User: What surface does this nanobody cover on its target, a DUF6894 domain-containing protein from Bradyrhizobium?

Target: MTAKDAATPRYYFDLRDDTGVALDEEGLELSGPRAVQAEAAKSVADMARDAVLSAPLTGGRQEMAIDVRDAGGPVMQVTFCFEIESFTSRSHSRDH

Starting nanobody: EVQLLESGGGEVQPGGSLRLSCAASGFTFRLYGMSWYRQAPGKQREWVSIISLFGYAIYAESVKGRFTISRDNAKNTLYLQMSSLRAEDTAVYYCARHRRSADIYDPGVDIDYWGQGTLVTVKP

In silico complex, binder last:
Amino acid sequence: MTAKDAATPRYYFDLRDDTGVALDEEGLELSGPRAVQAEAAKSVADMARDAVLSAPLTGGRQEMAIDVRDAGGPVMQVTFCFEIESFTSRSHSRDH
Amino acid sequence: EVQLLESGGGEVQPGGSLRLSCAASGFTFRLYGMSWYRQAPGKQREWVSIISLFGYAIYAESVKGRFTISRDNAKNTLYLQMSSLRAEDTAVYYCARHRRSADIYDPGVDIDYWGQGTLVTVKP
């Protein structure tokens, strides 16, 4: 942990999904762990909206992640999972 | 190092079709939202279409139903299929890369790299 003395606080946000891992070669300079968490959350939110909008209405479980790393190695991973179920073909799905 | 190289422009008759390509290099294409812009003579550059990392697309009202944006992540290439072309589509068309983590569904998103453009001319 480098509280505030890091010389080059650059972080890389790799995308992991069912097609493999896409490595971020450019990275972002961020001021510290809270900024890293905020950027990872924004990336996951963008991925989630796009993935759900692109998914078939009846699809299986999908899982993807943002793997964050710096010069010292892994920093955090944020995972997003979803499943879309359709109930329009069933005669009863109401509950309560 | 980041390069965006458009091609496929040219002269076409009204009602015709063209397919533009943008070859991307120097970065991990899969990670970035991409867009097309155009600039007609004497006008400001205007947004045409955006495509997300996962292939979801939106279009400017003026081209909706006539243009289709697509991407091939295996070939690092962005496409714009244009059909039913009109005189007002005459412009230089630019490929653009969105800054990573920008909201690509917001027409004001940050563009961090531009191509040099390819000219489309719709003949009278």

Expert: It covers an acidic loop bearing target D17, D24 and E26, a hydrophobic patch around F13, L15 and M64, and a helix face presenting M47, R49, D50 and L53. Numbering runs sequentially along each chain, not by an antibody scheme. Every structure and effect on binding here is computed, not measured. Each edit is made to the parent, meaning the best nanobody so far.

User: In CDR3, R97 forms a salt bridge with target E26. Which is predicted to bind more tightly, the R97→N design or the parent?

Expert: The parent, by a wide margin. The edited nanobody cannot be placed reliably on the target. Asparagine is shorter and neutral, so it probably cannot replace arginine's pairing with the acidic loop.

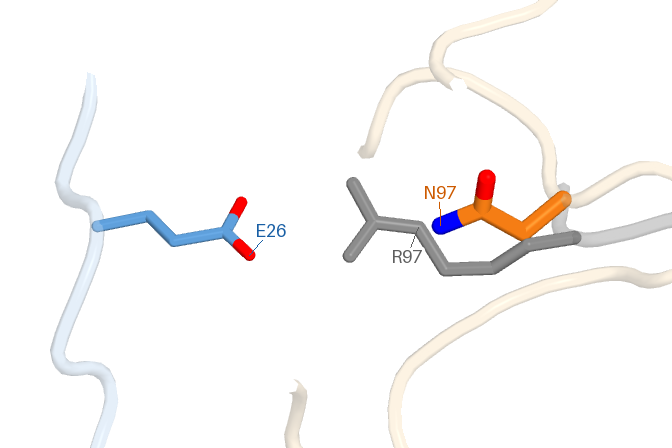
R97→N is shown near target E26, with the old side chain gray, the new one orange and the target blue. These views use one predicted model apiece and draw its polar contacts as dashes; the text counts only contacts that most of the models share.

User: F54 in CDR2 rests against target L15, M47, D50 and M64. Is binding lost with F54→K + R97→E?

Expert: Yes, predicted binding declines sharply, leaving no trustworthy pose. Glutamate may repel target E26, and lysine brings charge to a largely hydrophobic patch, but their effects cannot be separated.

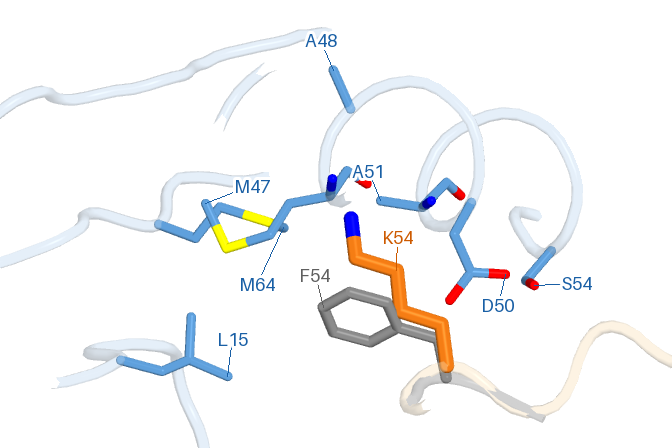
F54→K is laid onto the parent's pose beside target L15, M47, D50 and M64.

User: R30 in CDR1 makes a salt bridge with target D17 and touches A22. Estimate whether R30→W improves, impairs or maintains binding.

Expert: It is predicted to impair binding. W30 lies against target L15, A22 and L23 in a shifted pose. Binder T28 switches from target L23 to E26, and binder L31 leaves target L15 and A22. The new packing apparently cannot repay the lost salt bridge and displaced neighbors.

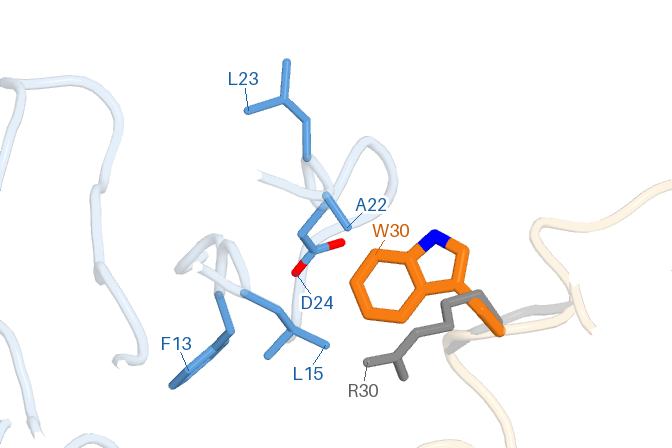
R30→W appears near target L15, A22 and L23, with the parent laid onto the new pose.

User: Y105 in CDR3 leans on target R49 and hydrogen-bonds to D50. Is the binder improved by R97→G + Y105→D?

Expert: It appears not; predicted binding is far worse, and the pose is uncertain. Losing R97 could be enough, though aspartate beside target D50 may add repulsion.

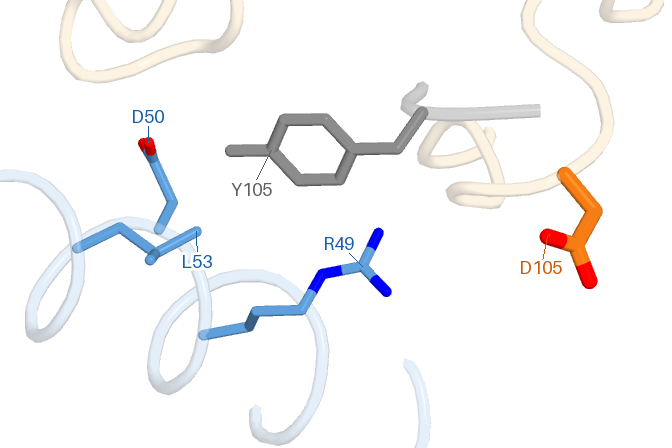
Y105→D is laid onto the parent's pose beside target R49, D50 and L53.

User: Next to binder R30, L31 nestles against target L15, A22 and D24. Which binds more tightly, R30→Y + L31→I or the parent?

Expert: The predictions strongly favor the parent, and this design has no dependable pose. It removes the charge facing target D17, and isoleucine's different branching may fit poorly, but neither edit is isolated.

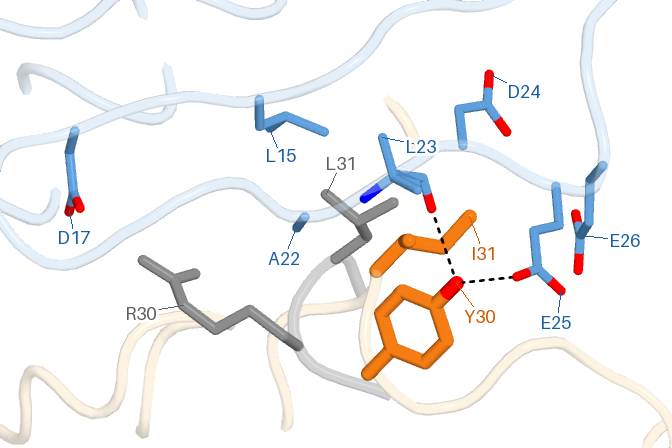
R30→Y + L31→I is shown with target L15, D17, A22 and D24.

User: T28 in CDR1 hydrogen-bonds to the backbone of target L23. Is binding lost with T28→R?

Expert: Yes, computed binding falls steeply, with no reliable placement. Although this target loop is acidic, a long arginine probably cannot fit where threonine approaches the backbone so closely.

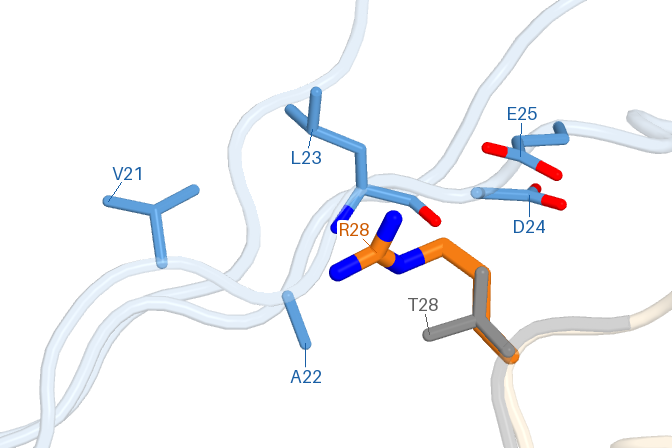
T28→R is laid onto the parent's pose beside target A22, L23, D24 and E25.

User: Returning to binder Y105, which contacts target R49 and D50, does Y105→F improve, impair or maintain binding?

Expert: It is expected to improve binding, and this design becomes the parent. F105 gives up the hydrogen bond but sits against target R49 and L53. Binder F54 gains target A51 and the Y56 backbone bonds to target S54, while binder R100 loses its packing against target F13. Dropping the hydroxyl may let the binder settle better on the helix.

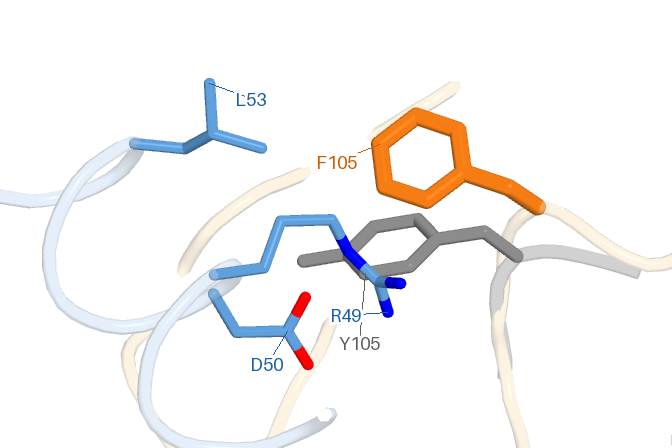
Y105→F is shown with target R49, D50 and L53.

User: Binder F27 grazes target E25 and E26, while R30 now hydrogen-bonds to target T19 besides contacting D17 and A22. Is the binder improved by F27→I + R30→P?

Expert: It appears not; modelled binding worsens. I27 only brushes target E26, P30 makes no lasting contact, and binder T28 trades its bond to target L23 for one to E26. Losing arginine's contacts is a plausible cause, though either edit could reshape CDR1.

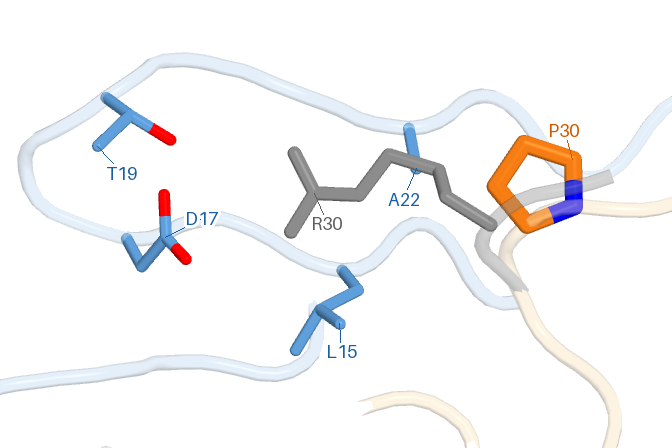
R30→P is shown with target L15, D17, T19 and A22.

User: S52 in CDR2 sits against target D50. Which binds more tightly, S52→Y or the parent?

Expert: The parent is predicted to. Y52 hardly meets target D50, the pose moves, and binder D103 and F105 both lose target R49. The ring is probably too bulky for this spot.

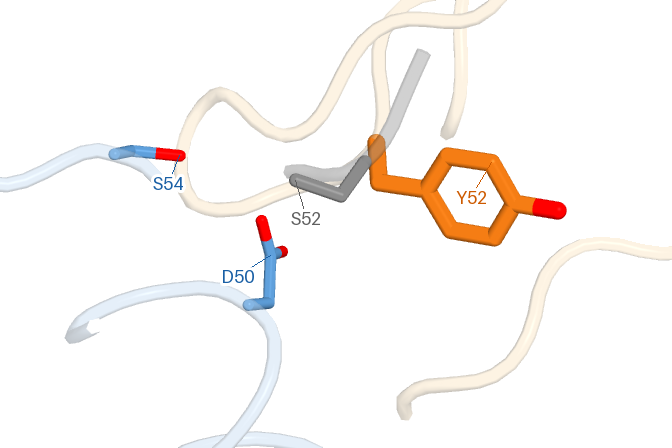
S52→Y is shown with target D50 and S54.

User: I104 in CDR3 only skims target R49 and D50. Is binding lost with I104→Y?

Expert: No, predicted binding is preserved, without a gain, so the parent stays. Y104 just brushes target D50, which gains backbone bonds from binder L53 and F54 but loses packing from S52. A side chain this peripheral seems to have room to vary.

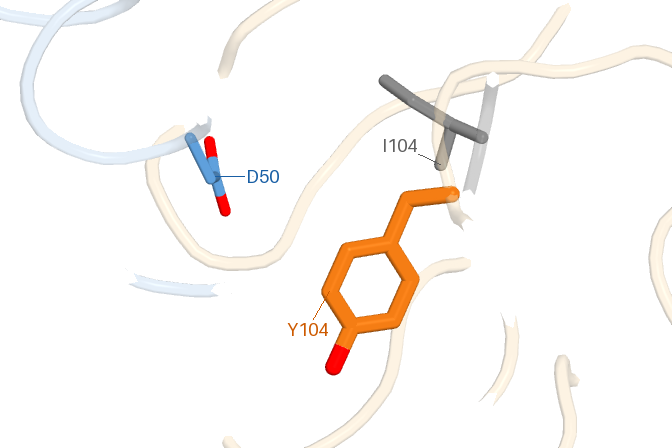
I104→Y is shown with target D50.

User: Binder F54 now touches target M47, D50, A51 and M64, and its backbone bonds to S54. Estimate the effect of F54→Y.

Expert: It improves predicted binding and is carried forward. Y54 hydrogen-bonds to target D17, and the backbones of binder L53 and Y54 bond to target D50, although packing against M47 and M64 drops away. The hydroxyl likely lets one residue link the target's helix and acidic loop.

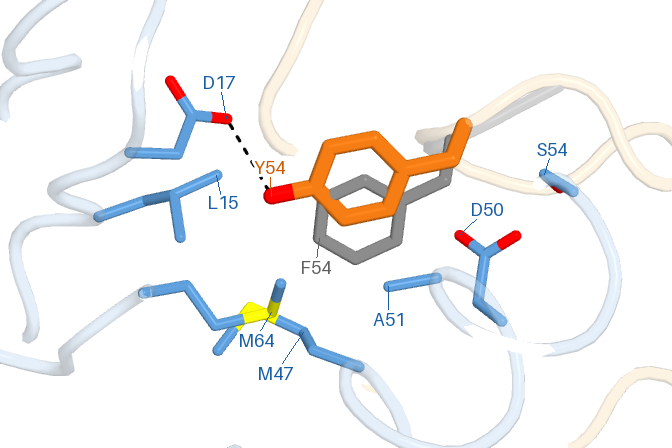
F54→Y is shown with target D17, M47, D50, A51 and S54.

User: Binder L31 still lies against target L15, A22 and D24. Is the binder improved by L31→Y?

Expert: It appears not; computed binding weakens. Y31 keeps those partners, adds target F13 and L23, and bonds to the F13 backbone, while binder R100 loses its own bond there. Tyrosine may be competing with R100, so extra contacts need not mean a better interface.

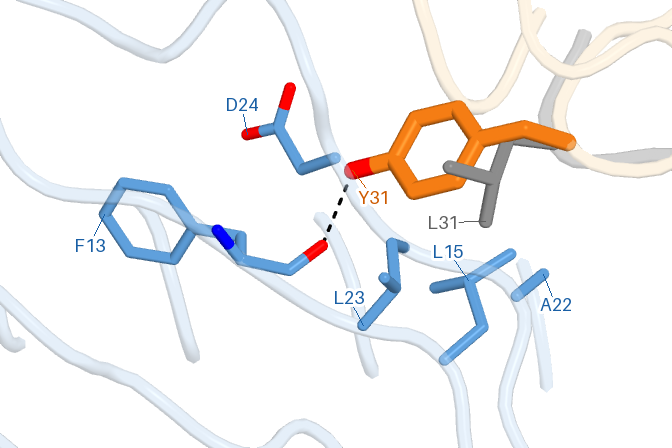
L31→Y is shown with target F13, L15, A22, L23 and D24.

User: Binder Y54 spans target D17 and the helix, while G55 lightly touches target D50 and S54. Which binds more tightly, Y54→K + G55→H or the parent?

Expert: The parent does, in the predictions. K54 forms salt bridges with target D17 and D18 but loses A51 and S54. H55 finds no stable partner, and binder Y56 loses its backbone bond to target S54. Charge pairing seems not to offset a poorer fit on the helix, which either edit could cause.

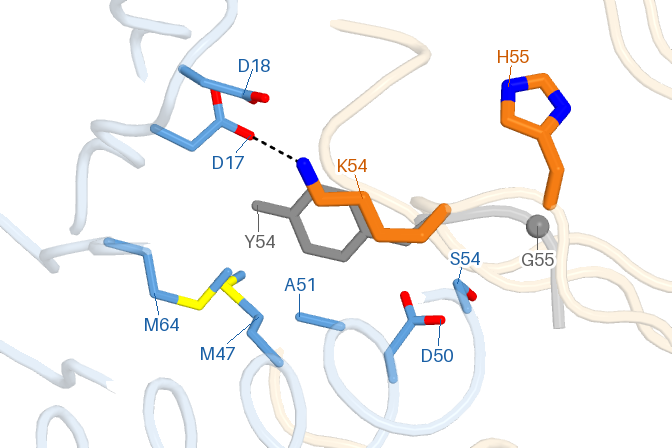
Y54→K + G55→H is shown with target D17, D18, D50 and S54.

User: In this parent, S52 both touches and hydrogen-bonds to target D50. Is binding lost with S52→N?

Expert: Yes, predicted binding declines greatly. N52 bonds to target S54 and the D50 backbone, but the backbones of binder L53 and Y54 lose their bonds to the helix. Even a modestly larger side chain may prop CDR2 away from the target.

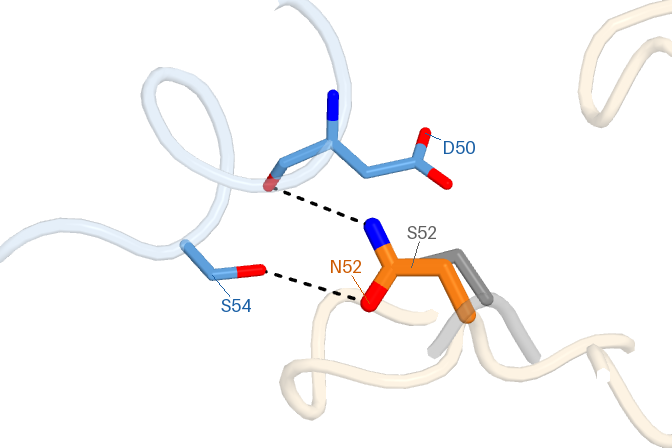
S52→N is shown with target D50 and S54.

User: Y32 in CDR1 hydrogen-bonds to target E26. Does Y32→N improve, impair or maintain binding?

Expert: It is expected to impair binding. N32 has no persistent target contact, and new salt bridges from binder R99 and D110 to target E39 and K42, respectively, do not compensate. The cost could lie in losing the ring rather than the hydrogen bond; this edit removes both.

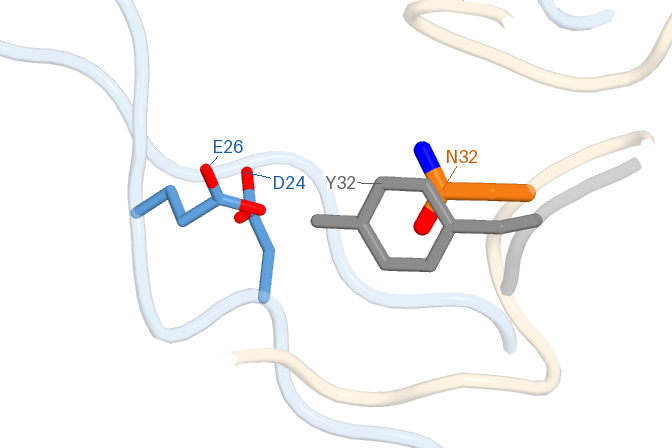
Y32→N is shown with target D24 and E26.

User: Binder T28 contacts target A22 and the L23 backbone, and binder Y54 contacts target D17, D50, A51 and S54. Is the binder improved by T28→Y + Y54→R?

Expert: It appears not; modelled binding is far worse, with no credible pose. Bulk at position 28 may again crowd the target loop, though losing the ring at 54 could also contribute.

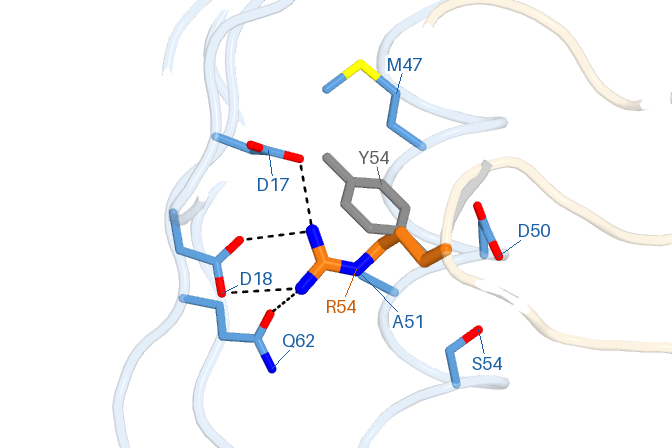
Y54→R is laid onto the parent's pose beside target D17, D18, M47 and D50.

User: S101 in CDR3 makes only glancing contact with target K42, S43 and D46. Which binds more tightly, S101→R or the parent?

Expert: Neither; their predicted binding looks equivalent, so the parent stays. R101 forms a salt bridge with target E39 and a hydrogen bond to S43. These contacts do not explain the unchanged result.

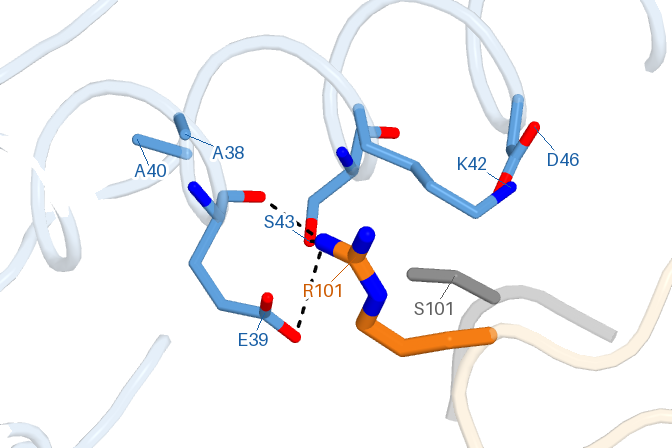
S101→R is shown with target E39, K42, S43 and D46.

User: Binder Y32 bonds to target E26, and binder S52 to target D50. Is binding lost with Y32→H + S52→G?

Expert: No, predicted binding is gained, and this design becomes the parent. H32 and G52 lose those hydrogen bonds and only graze their partners. Binder Y54 now presses against target D17, M47 and M64, while binder R30 loses target T19. Glycine may let CDR2 settle closer while histidine preserves a ring at 32, but neither edit can be credited alone.

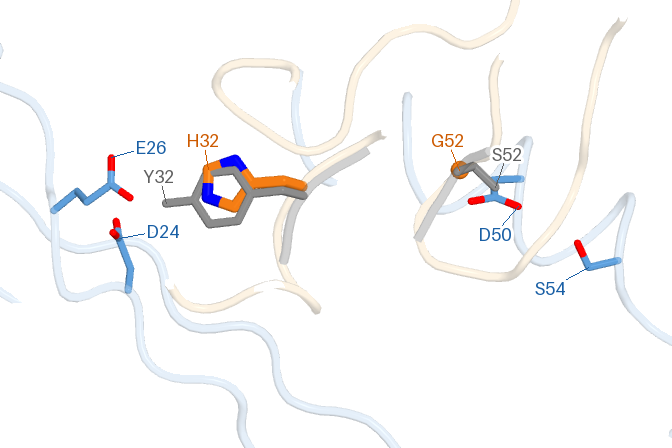
Y32→H + S52→G is shown with target D24, E26, D50 and S54.

User: Which design is best overall?

Expert: The one carrying Y32→H + S52→G + F54→Y + Y105→F. Its predicted binding is far better than the starting nanobody's, and its interface is modelled with confidence.

Final nanobody: EVQLLESGGGEVQPGGSLRLSCAASGFTFRLHGMSWYRQAPGKQREWVSIIGLYGYAIYAESVKGRFTISRDNAKNTLYLQMSSLRAEDTAVYYCARHRRSADIFDPGVDIDYWGQGTLVTVKP

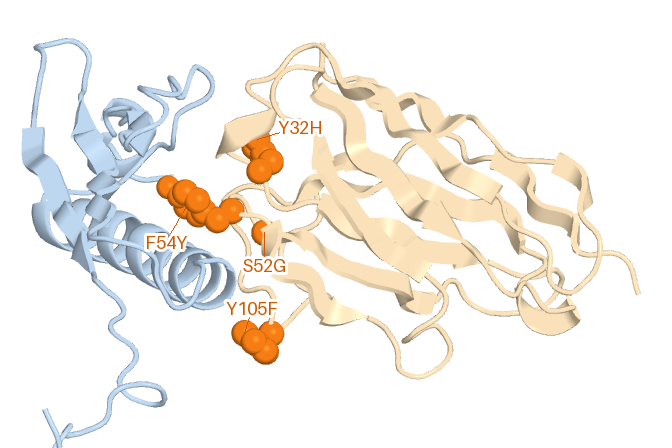
The whole final complex is shown with the target pale blue, the binder pale orange and the side chains that differ from the start as orange spheres.

User: What does this target want from a binder?

Expert: Along the acidic loop, the predictions favor well-placed arginines: binder R30, R97 and R100 pair with target D17, E26 and D24, respectively, although R100 is never edited. They also favor a compact threonine at binder position 28, leucine at 31 against target L15 and A22, and possibly a ring at 32.

On the helix, they favor a very small residue at binder position 52, with the CDR2 backbone bonding to target D50 and S54. Tyrosine suits binder position 54, where it reaches target D17 and covers M47 and M64, whereas phenylalanine suits 105, against target R49 and L53. Binder positions 101 and 104 tolerate the larger residues tried, without benefit.

The predictions argue against removing the binder's R30 or R97, adding bulk at 28, 31 or 52 and, on the weaker evidence of paired edits, putting a positive charge at 54. Above all, they disfavor new side-chain contacts that displace the backbone hydrogen bonds seating the binder on its target.